# Shaping a minibinder against a Xanthomonadales host attachment protein

Our target is a host attachment protein from Xanthomonadales, or possibly one domain of it: MTRSWILAANGTRARLFAEDGSDLPVEVACFTNPDGHAPGRGMHADRLPRSQESANSARHAIEPHMNDRDKSQQAFARLLCDALDAGLQARHFDELVLLAPPRFLGLLHARLGKALKRQLSCEIGHDLTALGPGQLGERLAARRRMSSAPAHRNP

We start from this 72-residue minibinder: PRTLEAIVDSKGRLVAIRNRDPNGKPPFFPQGFEAFFKAEKDRAVLTLADGTKFRFRRKKDPNTFVLEEVEQ

Computed backbone of the complex, before any changes:
Amino acid sequence: MTRSWILAANGTRARLFAEDGSDLPVEVACFTNPDGHAPGRGMHADRLPRSQESANSARHAIEPHMNDRDKSQQAFARLLCDALDAGLQARHFDELVLLAPPRFLGLLHARLGKALKRQLSCEIGHDLTALGPGQLGERLAARRRMSSAPAHRNP
Amino acid sequence: PRTLEAIVDSKGRLVAIRNRDPNGKPPFFPQGFEAFFKAEKDRAVLTLADGTKFRFRRKKDPNTFVLEEVEQ
């Protein structure tokens, strides 16, 4: 009986599911990014700074979004990887599955330790945080039948 | 839900809810529930839309609360 943890995540929230050889994944934890209500451009940025459309565009485009969003998402990825590592140390799973958009998947990989990477069996580079457990299980079953290749760098 | 833990950041904002008891009962995570989490010095309360209240007590770790009581 293979025990899997499945993390479906994006830059603003994550859902953690456990699957123990039964049919459907079961959600065992959820996470929220405290700065997750400020997506890319921030929730007020395009209303206030757009009063000067061409003269100030370059200045406003440079200032806030690269630093704050990147730091927020890196901190969130760290929090998620710490939770996964704690679960691995507690022996809650034998296989790890990651489901996230490509950029956030990259942030997770930058934080995954060797022990977690060893357990990584499947990745899907899409935001699947909105899927119900049945849809999630179906998507994973289809991916597992087609491929067992890890998301892994080439020698 | 007797073994739920609520985790906050250094500013007291809810960042996670987890189930410490894996006996097959999944945590309940309605969309938007984190907005109704209120933390105080030694306690926190999460109130769901149906009126259910989860009452937590702060652990030695200042960022972790443990569930004490559920009022339905």

Every structure here is computed, so take each effect on binding as a prediction rather than a measurement.

The binder's second strand lies along a target strand, with binder Val15, Ile17 and Asn19 making backbone hydrogen bonds to target Thr32, Cys30 and Val28, respectively. Binder Ala16 rests on target Phe31, and binder Arg13 forms a salt bridge with target Asp35. The binder loop after the strand adds contacts with target Val26, Glu27, Cys30 and Thr32.

All substitutions are in the binder. Each design is built on the best so far, the current lead, and its substitutions carry forward only if it takes that place.

## Arg18 to Glu and Asn19 to Asp

Judged against the starting design, this pair's predicted hold on the target is far looser. Arg18 only brushes target Val28 and Ala29, while Asn19 supplies a backbone hydrogen bond to target Val28. With both replaced, the binder has no reliable placement. Adjacent negative charges may upset the strand pairing, but we cannot separate their effects.

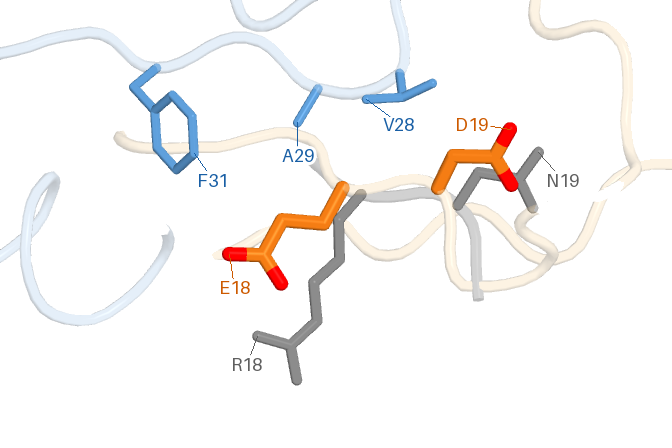
Arg18 to Glu and Asn19 to Asp near target Val28, Ala29 and Phe31, with old side chains gray, new ones orange and target residues blue. Only one of the repeated predictions is pictured each time, with dashes for its possible hydrogen bonds; the text follows the consensus of the predictions, so the two can differ.

## Val15 to Ile and Pro22 to Tyr

For predicted binding, these substitutions are beneficial, and this design becomes the current lead. Ile15 keeps valine's contacts with target Thr32 and Pro34 and reaches Leu79 on a target helix. In the loop, Pro22 has no stable partner, whereas Tyr22 lies against target Trp5, Leu16, Val28 and His92. Either larger side chain could help by covering nonpolar surface.

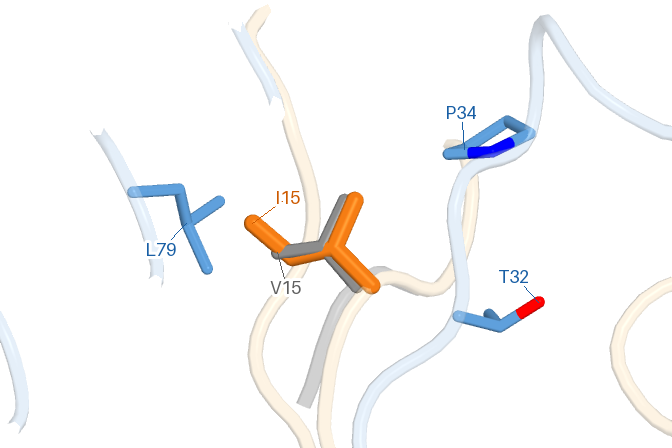
Val15 to Ile beside target Thr32, Pro34 and Leu79.

## Ala16 to Gln

Checked in silico, Ala16 to Gln looks like a wash. Both strand residues rest on target Phe31, and the added amide finds no new partner. Alanine stays.

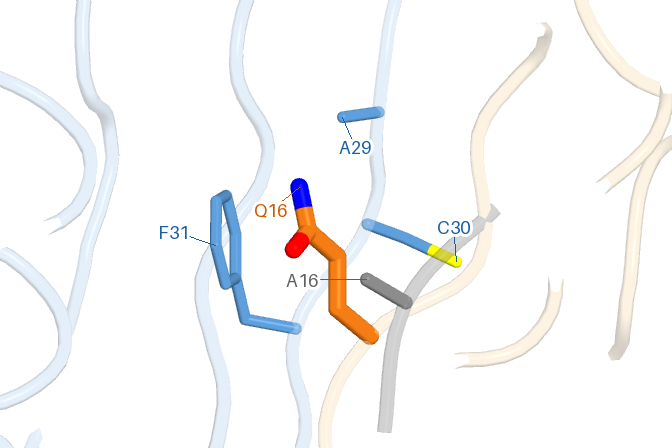
Ala16 to Gln beside target Ala29, Cys30 and Phe31.

## Ile15 to Leu and Gln31 to Asp

With this pair, the modelled hold is neither firmer nor looser than the current lead's. Leucine reproduces isoleucine's contacts. Loop position 31 trades a hydrogen bond to target Thr12 and contact with target Arg13 for a salt bridge to that arginine, while binder Pro26 picks up target Glu27. These may be roughly even exchanges.

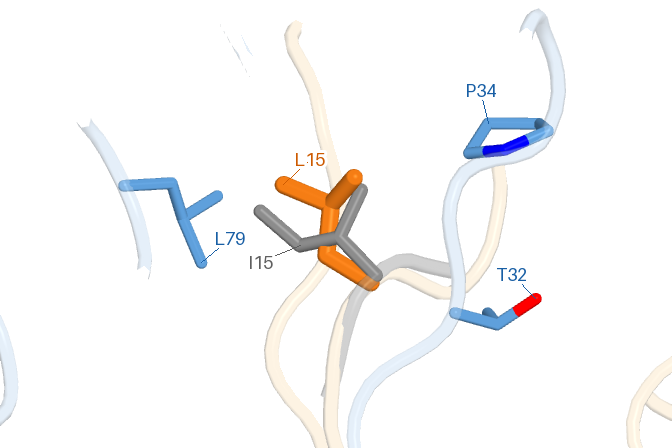
Ile15 to Leu beside target Thr32, Pro34 and Leu79.

## Ile15 to Gln and Gln31 to Arg

For binding, these substitutions are predicted to be neutral. Gln15 keeps the backbone bond and the contact with target Pro34 but loses target Leu79, and Arg31 has no lasting partner. That suggests neither the Leu79 contact nor Gln31's contacts are essential.

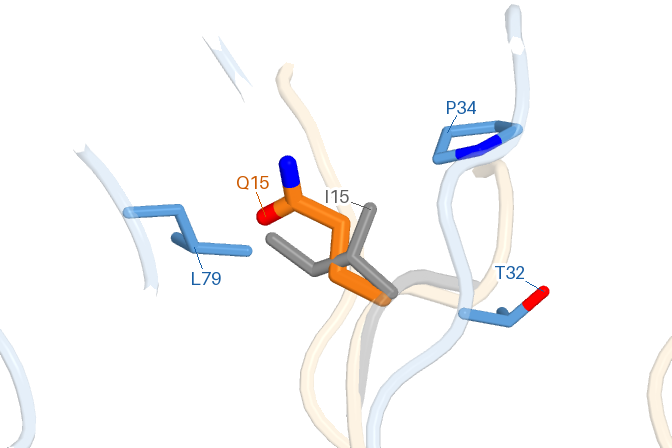
Ile15 to Gln beside target Thr32, Pro34 and Leu79.

## Ile17 to Lys and Pro26 to Tyr

In silico, this pair looks like a major downgrade. In the current lead, Ile17 bonds through its backbone to target Cys30, and Pro26 sits against target Val28. The new design has no dependable binding position. A charge in the middle of the paired strand could be responsible, as could losing proline's stiffness in the loop.

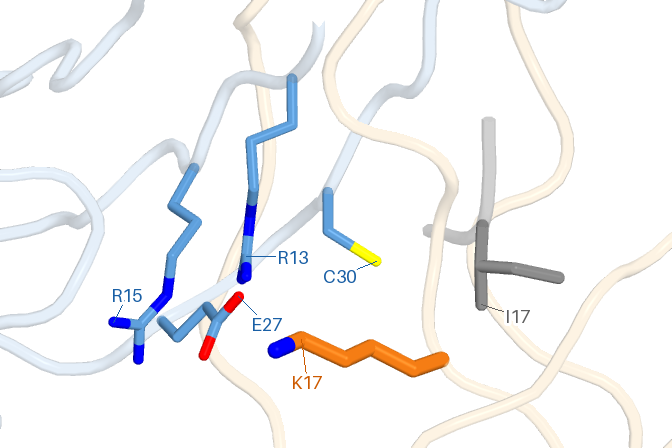
Ile17 to Lys, laid onto the earlier design's pose, near target Arg13, Arg15, Glu27 and Cys30.

## Ala16 to Met and Tyr22 to Asp

Against the current lead, these substitutions give a looser predicted hold. Methionine meets target Phe31 as alanine does, but Asp22 gives up all of tyrosine's contacts with target Trp5, Leu16, Val28 and His92. A short, charged side chain probably suits that largely nonpolar patch poorly, though methionine may contribute too.

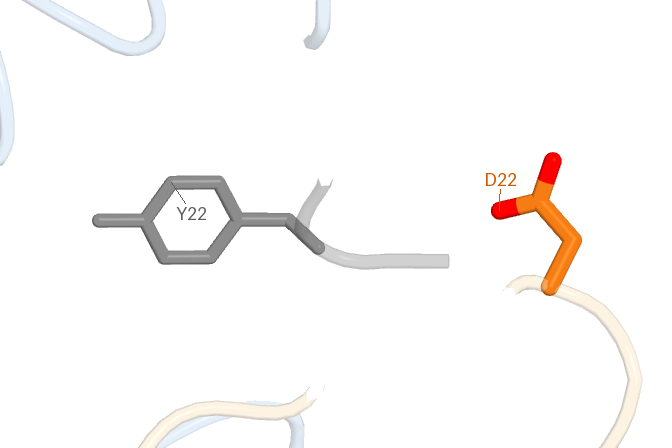
Tyr22 to Asp, with the old binder laid onto the new pose and no target residue close enough to draw.

## Ile15 to Gly

For computed binding, Ile15 to Gly is strongly detrimental. The backbone bond to target Thr32 survives, but contact with target Pro34 and Leu79 disappears, and binder Tyr22 loses target His92. Backbone pairing alone seems insufficient here, and glycine's flexibility may also loosen the strand.

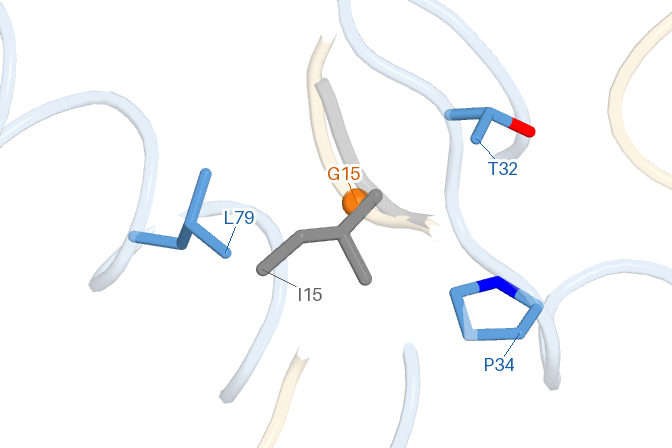
Ile15 to Gly beside target Thr32, Pro34 and Leu79.

## Phe33 to Ser

Checked computationally, Phe33 to Ser looks like a downgrade. This loop phenylalanine only grazes target Cys30 in the current lead, and serine makes no lasting contact. So small a difference hardly explains the result; perhaps the ring also supports the loop's shape.

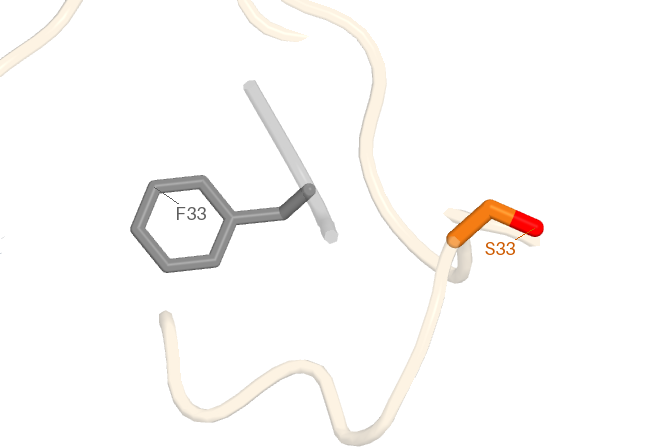
Phe33 to Ser, with the old binder laid onto the new pose and no target residue close enough to draw.

## Arg13 to Asn and Leu14 to Val

This pair's expected hold is far looser than the current lead's. In the loop before the strand, Asn13 still meets target Pro34 but cannot form the salt bridge to target Asp35. Position 14 keeps a glancing contact with target Thr32 and loses one with target Pro34. The missing charge pair is a plausible cause, though not isolated here.

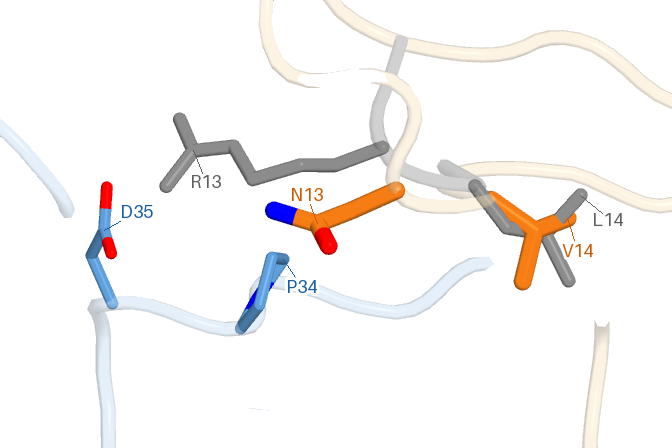
Arg13 to Asn and Leu14 to Val near target Pro34 and Asp35.

## Arg13 to Lys

For predicted binding, Arg13 to Lys is strongly detrimental. Lysine retains the positive charge and the contact with target Pro34, yet the salt bridge to target Asp35 is gone. In this particular design, arginine's longer reach and forked tip appear to matter.

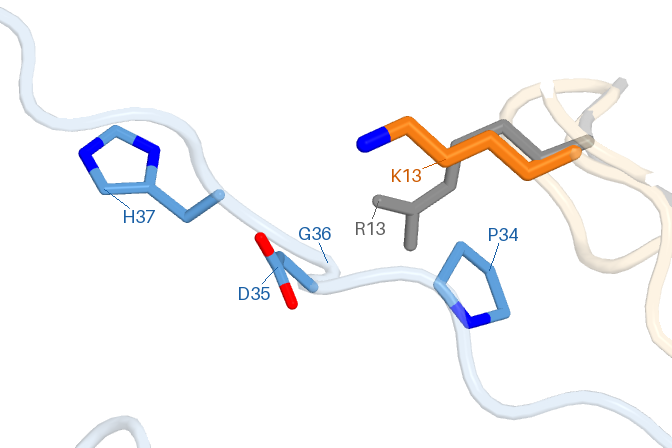
Arg13 to Lys near target Pro34, Asp35, Gly36 and His37.

## Leu14 to Lys and Phe29 to Met

In silico, these substitutions look like a steep downgrade. Both original loop residues touch the target only lightly, Leu14 at target Thr32 and Pro34, and Phe29 at target Cys30. Yet the new design cannot be placed with confidence. The contacts do not explain this; these hydrophobic residues may support the binder's own fold.

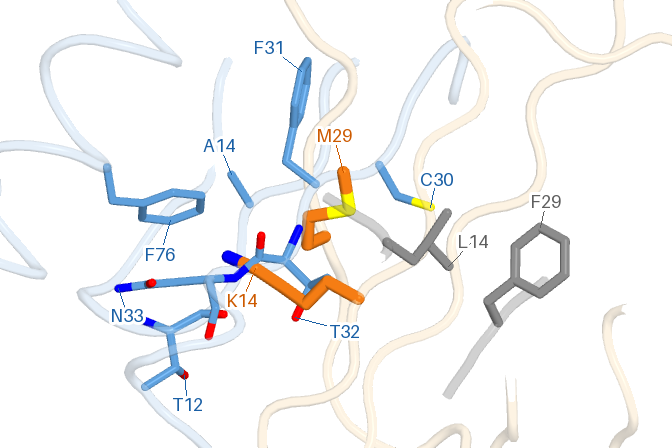
Leu14 to Lys and Phe29 to Met, laid onto the earlier design's pose, near target residues including Cys30, Phe31 and Thr32.

## Ala16 to Gln and Gly32 to Ala

Judged against the current lead, this pair's modelled hold is firmer, and both substitutions carry forward. Position 16 stays on target Phe31, while position 32 shifts its faint contact from target His37 to target Cys30. Gln16 alone makes little difference, which points to Ala32 or the combination. Alanine may steady the loop by restricting its backbone.

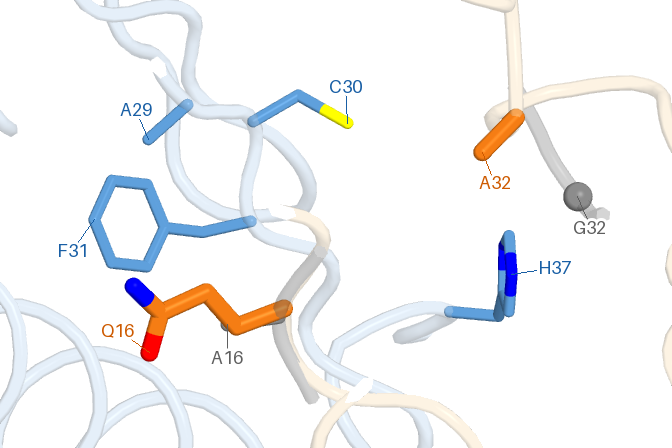
Ala16 to Gln and Gly32 to Ala near target Ala29, Cys30, Phe31 and His37.

## Ile15 to Ser and Phe29 to Tyr

For binding, these substitutions are predicted to be strongly detrimental. Ser15 keeps the backbone bond but loses target Pro34. Phe29 in the current lead lies along target Glu27 through Cys30, whereas Tyr29 merely skims Glu27, and the binder shifts position. Lost nonpolar contact at either site could be the cause.

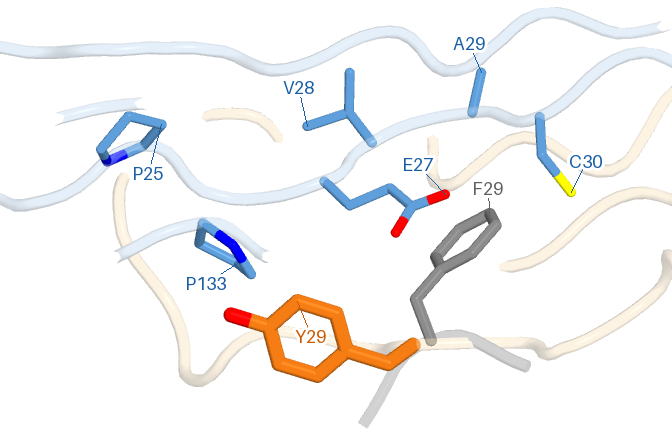
Phe29 to Tyr near target residues including Glu27, Val28, Ala29 and Cys30.

## Tyr22 to Val and Phe33 to Gln

Checked in silico, this pair looks like a downgrade. Val22 loses tyrosine's contacts with target Val28 and His92. Phe33, by now settled against target Arg13, Ala14, Arg15 and Cys30, gives way to a glutamine that only brushes target Arg13, Thr129 and Ala130. Both rings seem to cover surface that their replacements cannot.

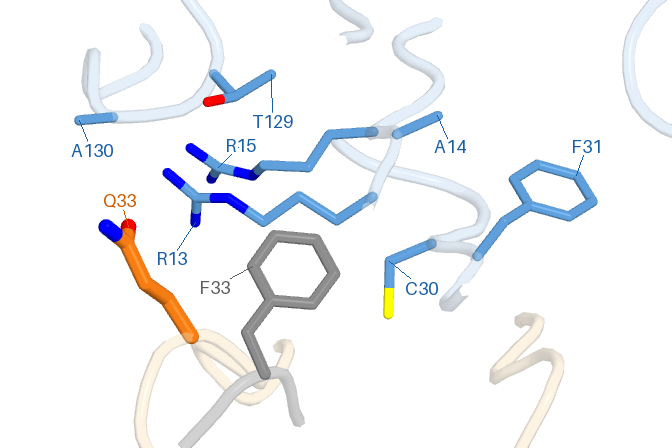
Phe33 to Gln near target residues including Arg13, Ala14, Arg15, Cys30 and Thr129.

## Gln16 to Tyr and Tyr22 to Val

With these substitutions, the computed hold is far looser than the current lead's. Tyr16 still meets target Phe31, and Val22 keeps target His92 but loses target Val28. Binder Lys25 gains contact with target Val26, and binder Gln31 a hydrogen bond to target Glu27. However, binder Ile15 and Ile17 no longer rest against target Pro34 and Cys30, respectively, suggesting that the pair unsettles the strand.

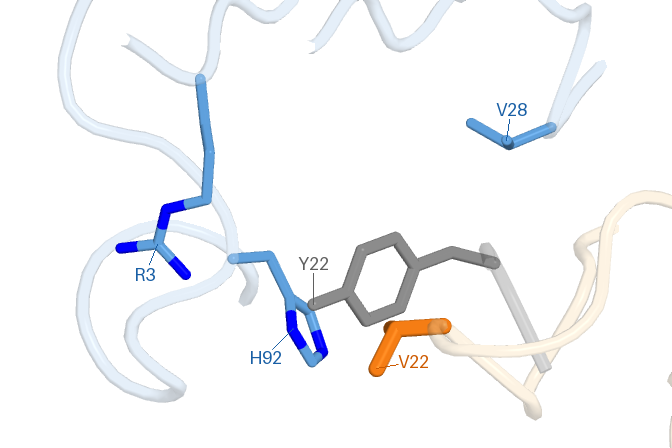
Tyr22 to Val near target Arg3, Val28 and His92.

## Gly24 to His and Gln31 to Glu

For modelled binding, these loop substitutions are beneficial, and both join the current lead. His24 lightly touches target Val26, where glycine has no stable contact. Glu31 turns a faint contact with target Arg15 into a salt bridge. That charge pairing is an appealing explanation, but histidine may share the credit.

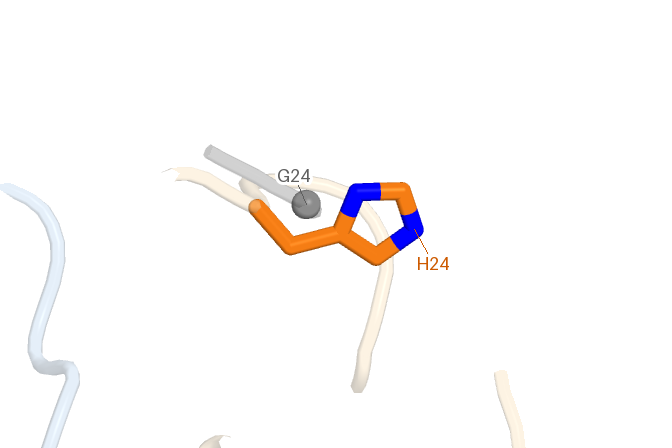
Gly24 to His, with no target residue close enough to draw.

## Gln16 to Val

In silico, Gln16 to Val looks like an upgrade, and it carries forward. Valine stays on target Phe31, while binder Asp21 gains a backbone hydrogen bond to target His92 and binder Pro27 meets target Val26. Compact, nonpolar and branched near the backbone, valine favors strands and may help seat this one and the following loop.

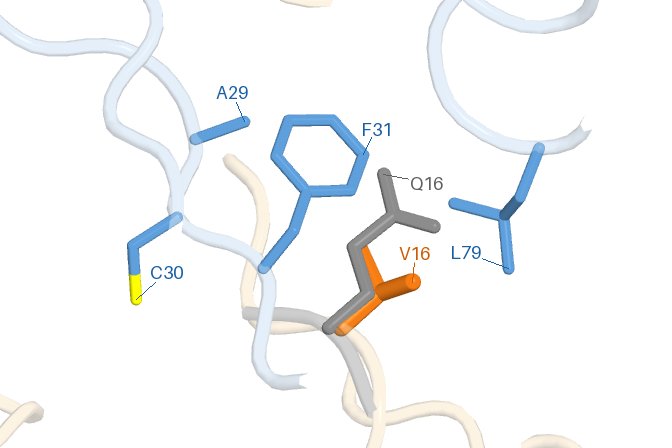
Gln16 to Val near target Ala29, Cys30, Phe31 and Leu79.

## Arg13 to Lys and Ile15 to Val

This pair's predicted hold is neither firmer nor looser, so the current lead stands. Val15 preserves the contacts with target Thr32 and Pro34. Lys13 again loses the salt bridge to target Asp35, this time without an evident penalty. The contacts do not explain the difference; Val15 or the substitutions adopted in between may compensate.

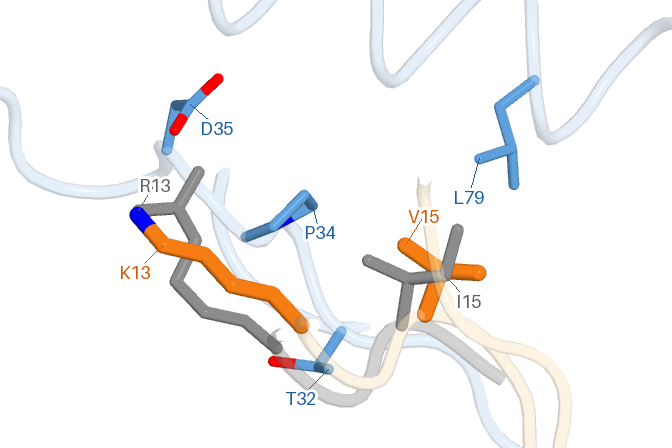
Arg13 to Lys and Ile15 to Val near target Thr32, Pro34, Asp35 and Leu79.

## What this target wants

The best design overall, predicted to bind far better than the start, is: PRTLEAIVDSKGRLIVIRNRDYNHKPPFFPEAFEAFFKAEKDRAVLTLADGTKFRFRRKKDPNTFVLEEVEQ

It carries Ile15, Val16, Tyr22, His24, Glu31 and Ala32, and its interface is modelled with confidence.

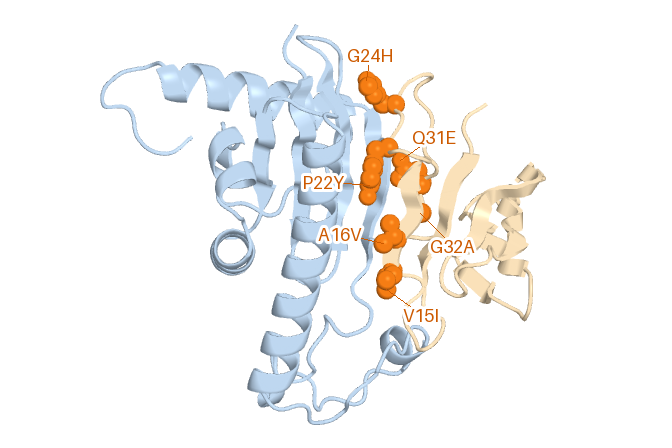
The whole final complex, with the target pale blue, the binder pale orange and side chains that differ from the start as orange spheres.

The predictions favor a binder strand whose positions 15, 17 and 19 pair with the backbone of target Thr32, Cys30 and Val28. Position 15 needs enough side chain to reach target Pro34, as isoleucine, valine, leucine and glutamine all do. At position 16, valine is the favored partner for target Phe31.

In the binder's loop, they favor aromatic rings: Tyr22 on the patch around target Trp5, Leu16 and Val28, Phe29 along target Glu27 to Cys30, and Phe33 against target Arg13 to Arg15 and Cys30, with Ala32 possibly steadying the turn.

Polar contacts complete the modelled interface. Binder Glu31 pairs with target Arg15, despite the like charge of target Glu27 nearby, and binder His24 and Lys25 engage target Asp20. Binder Arg13 pairs with target Asp35 and is the safer choice, although lysine is tolerated in one setting.

The predictions argue against glycine at binder position 15 and against trading the loop's rings for small or polar side chains. Less certainly, since these come only from paired substitutions, they disfavor serine at 15, tyrosine at 16 or 29, lysine at 14 or 17, and acidic residues at 18 and 19.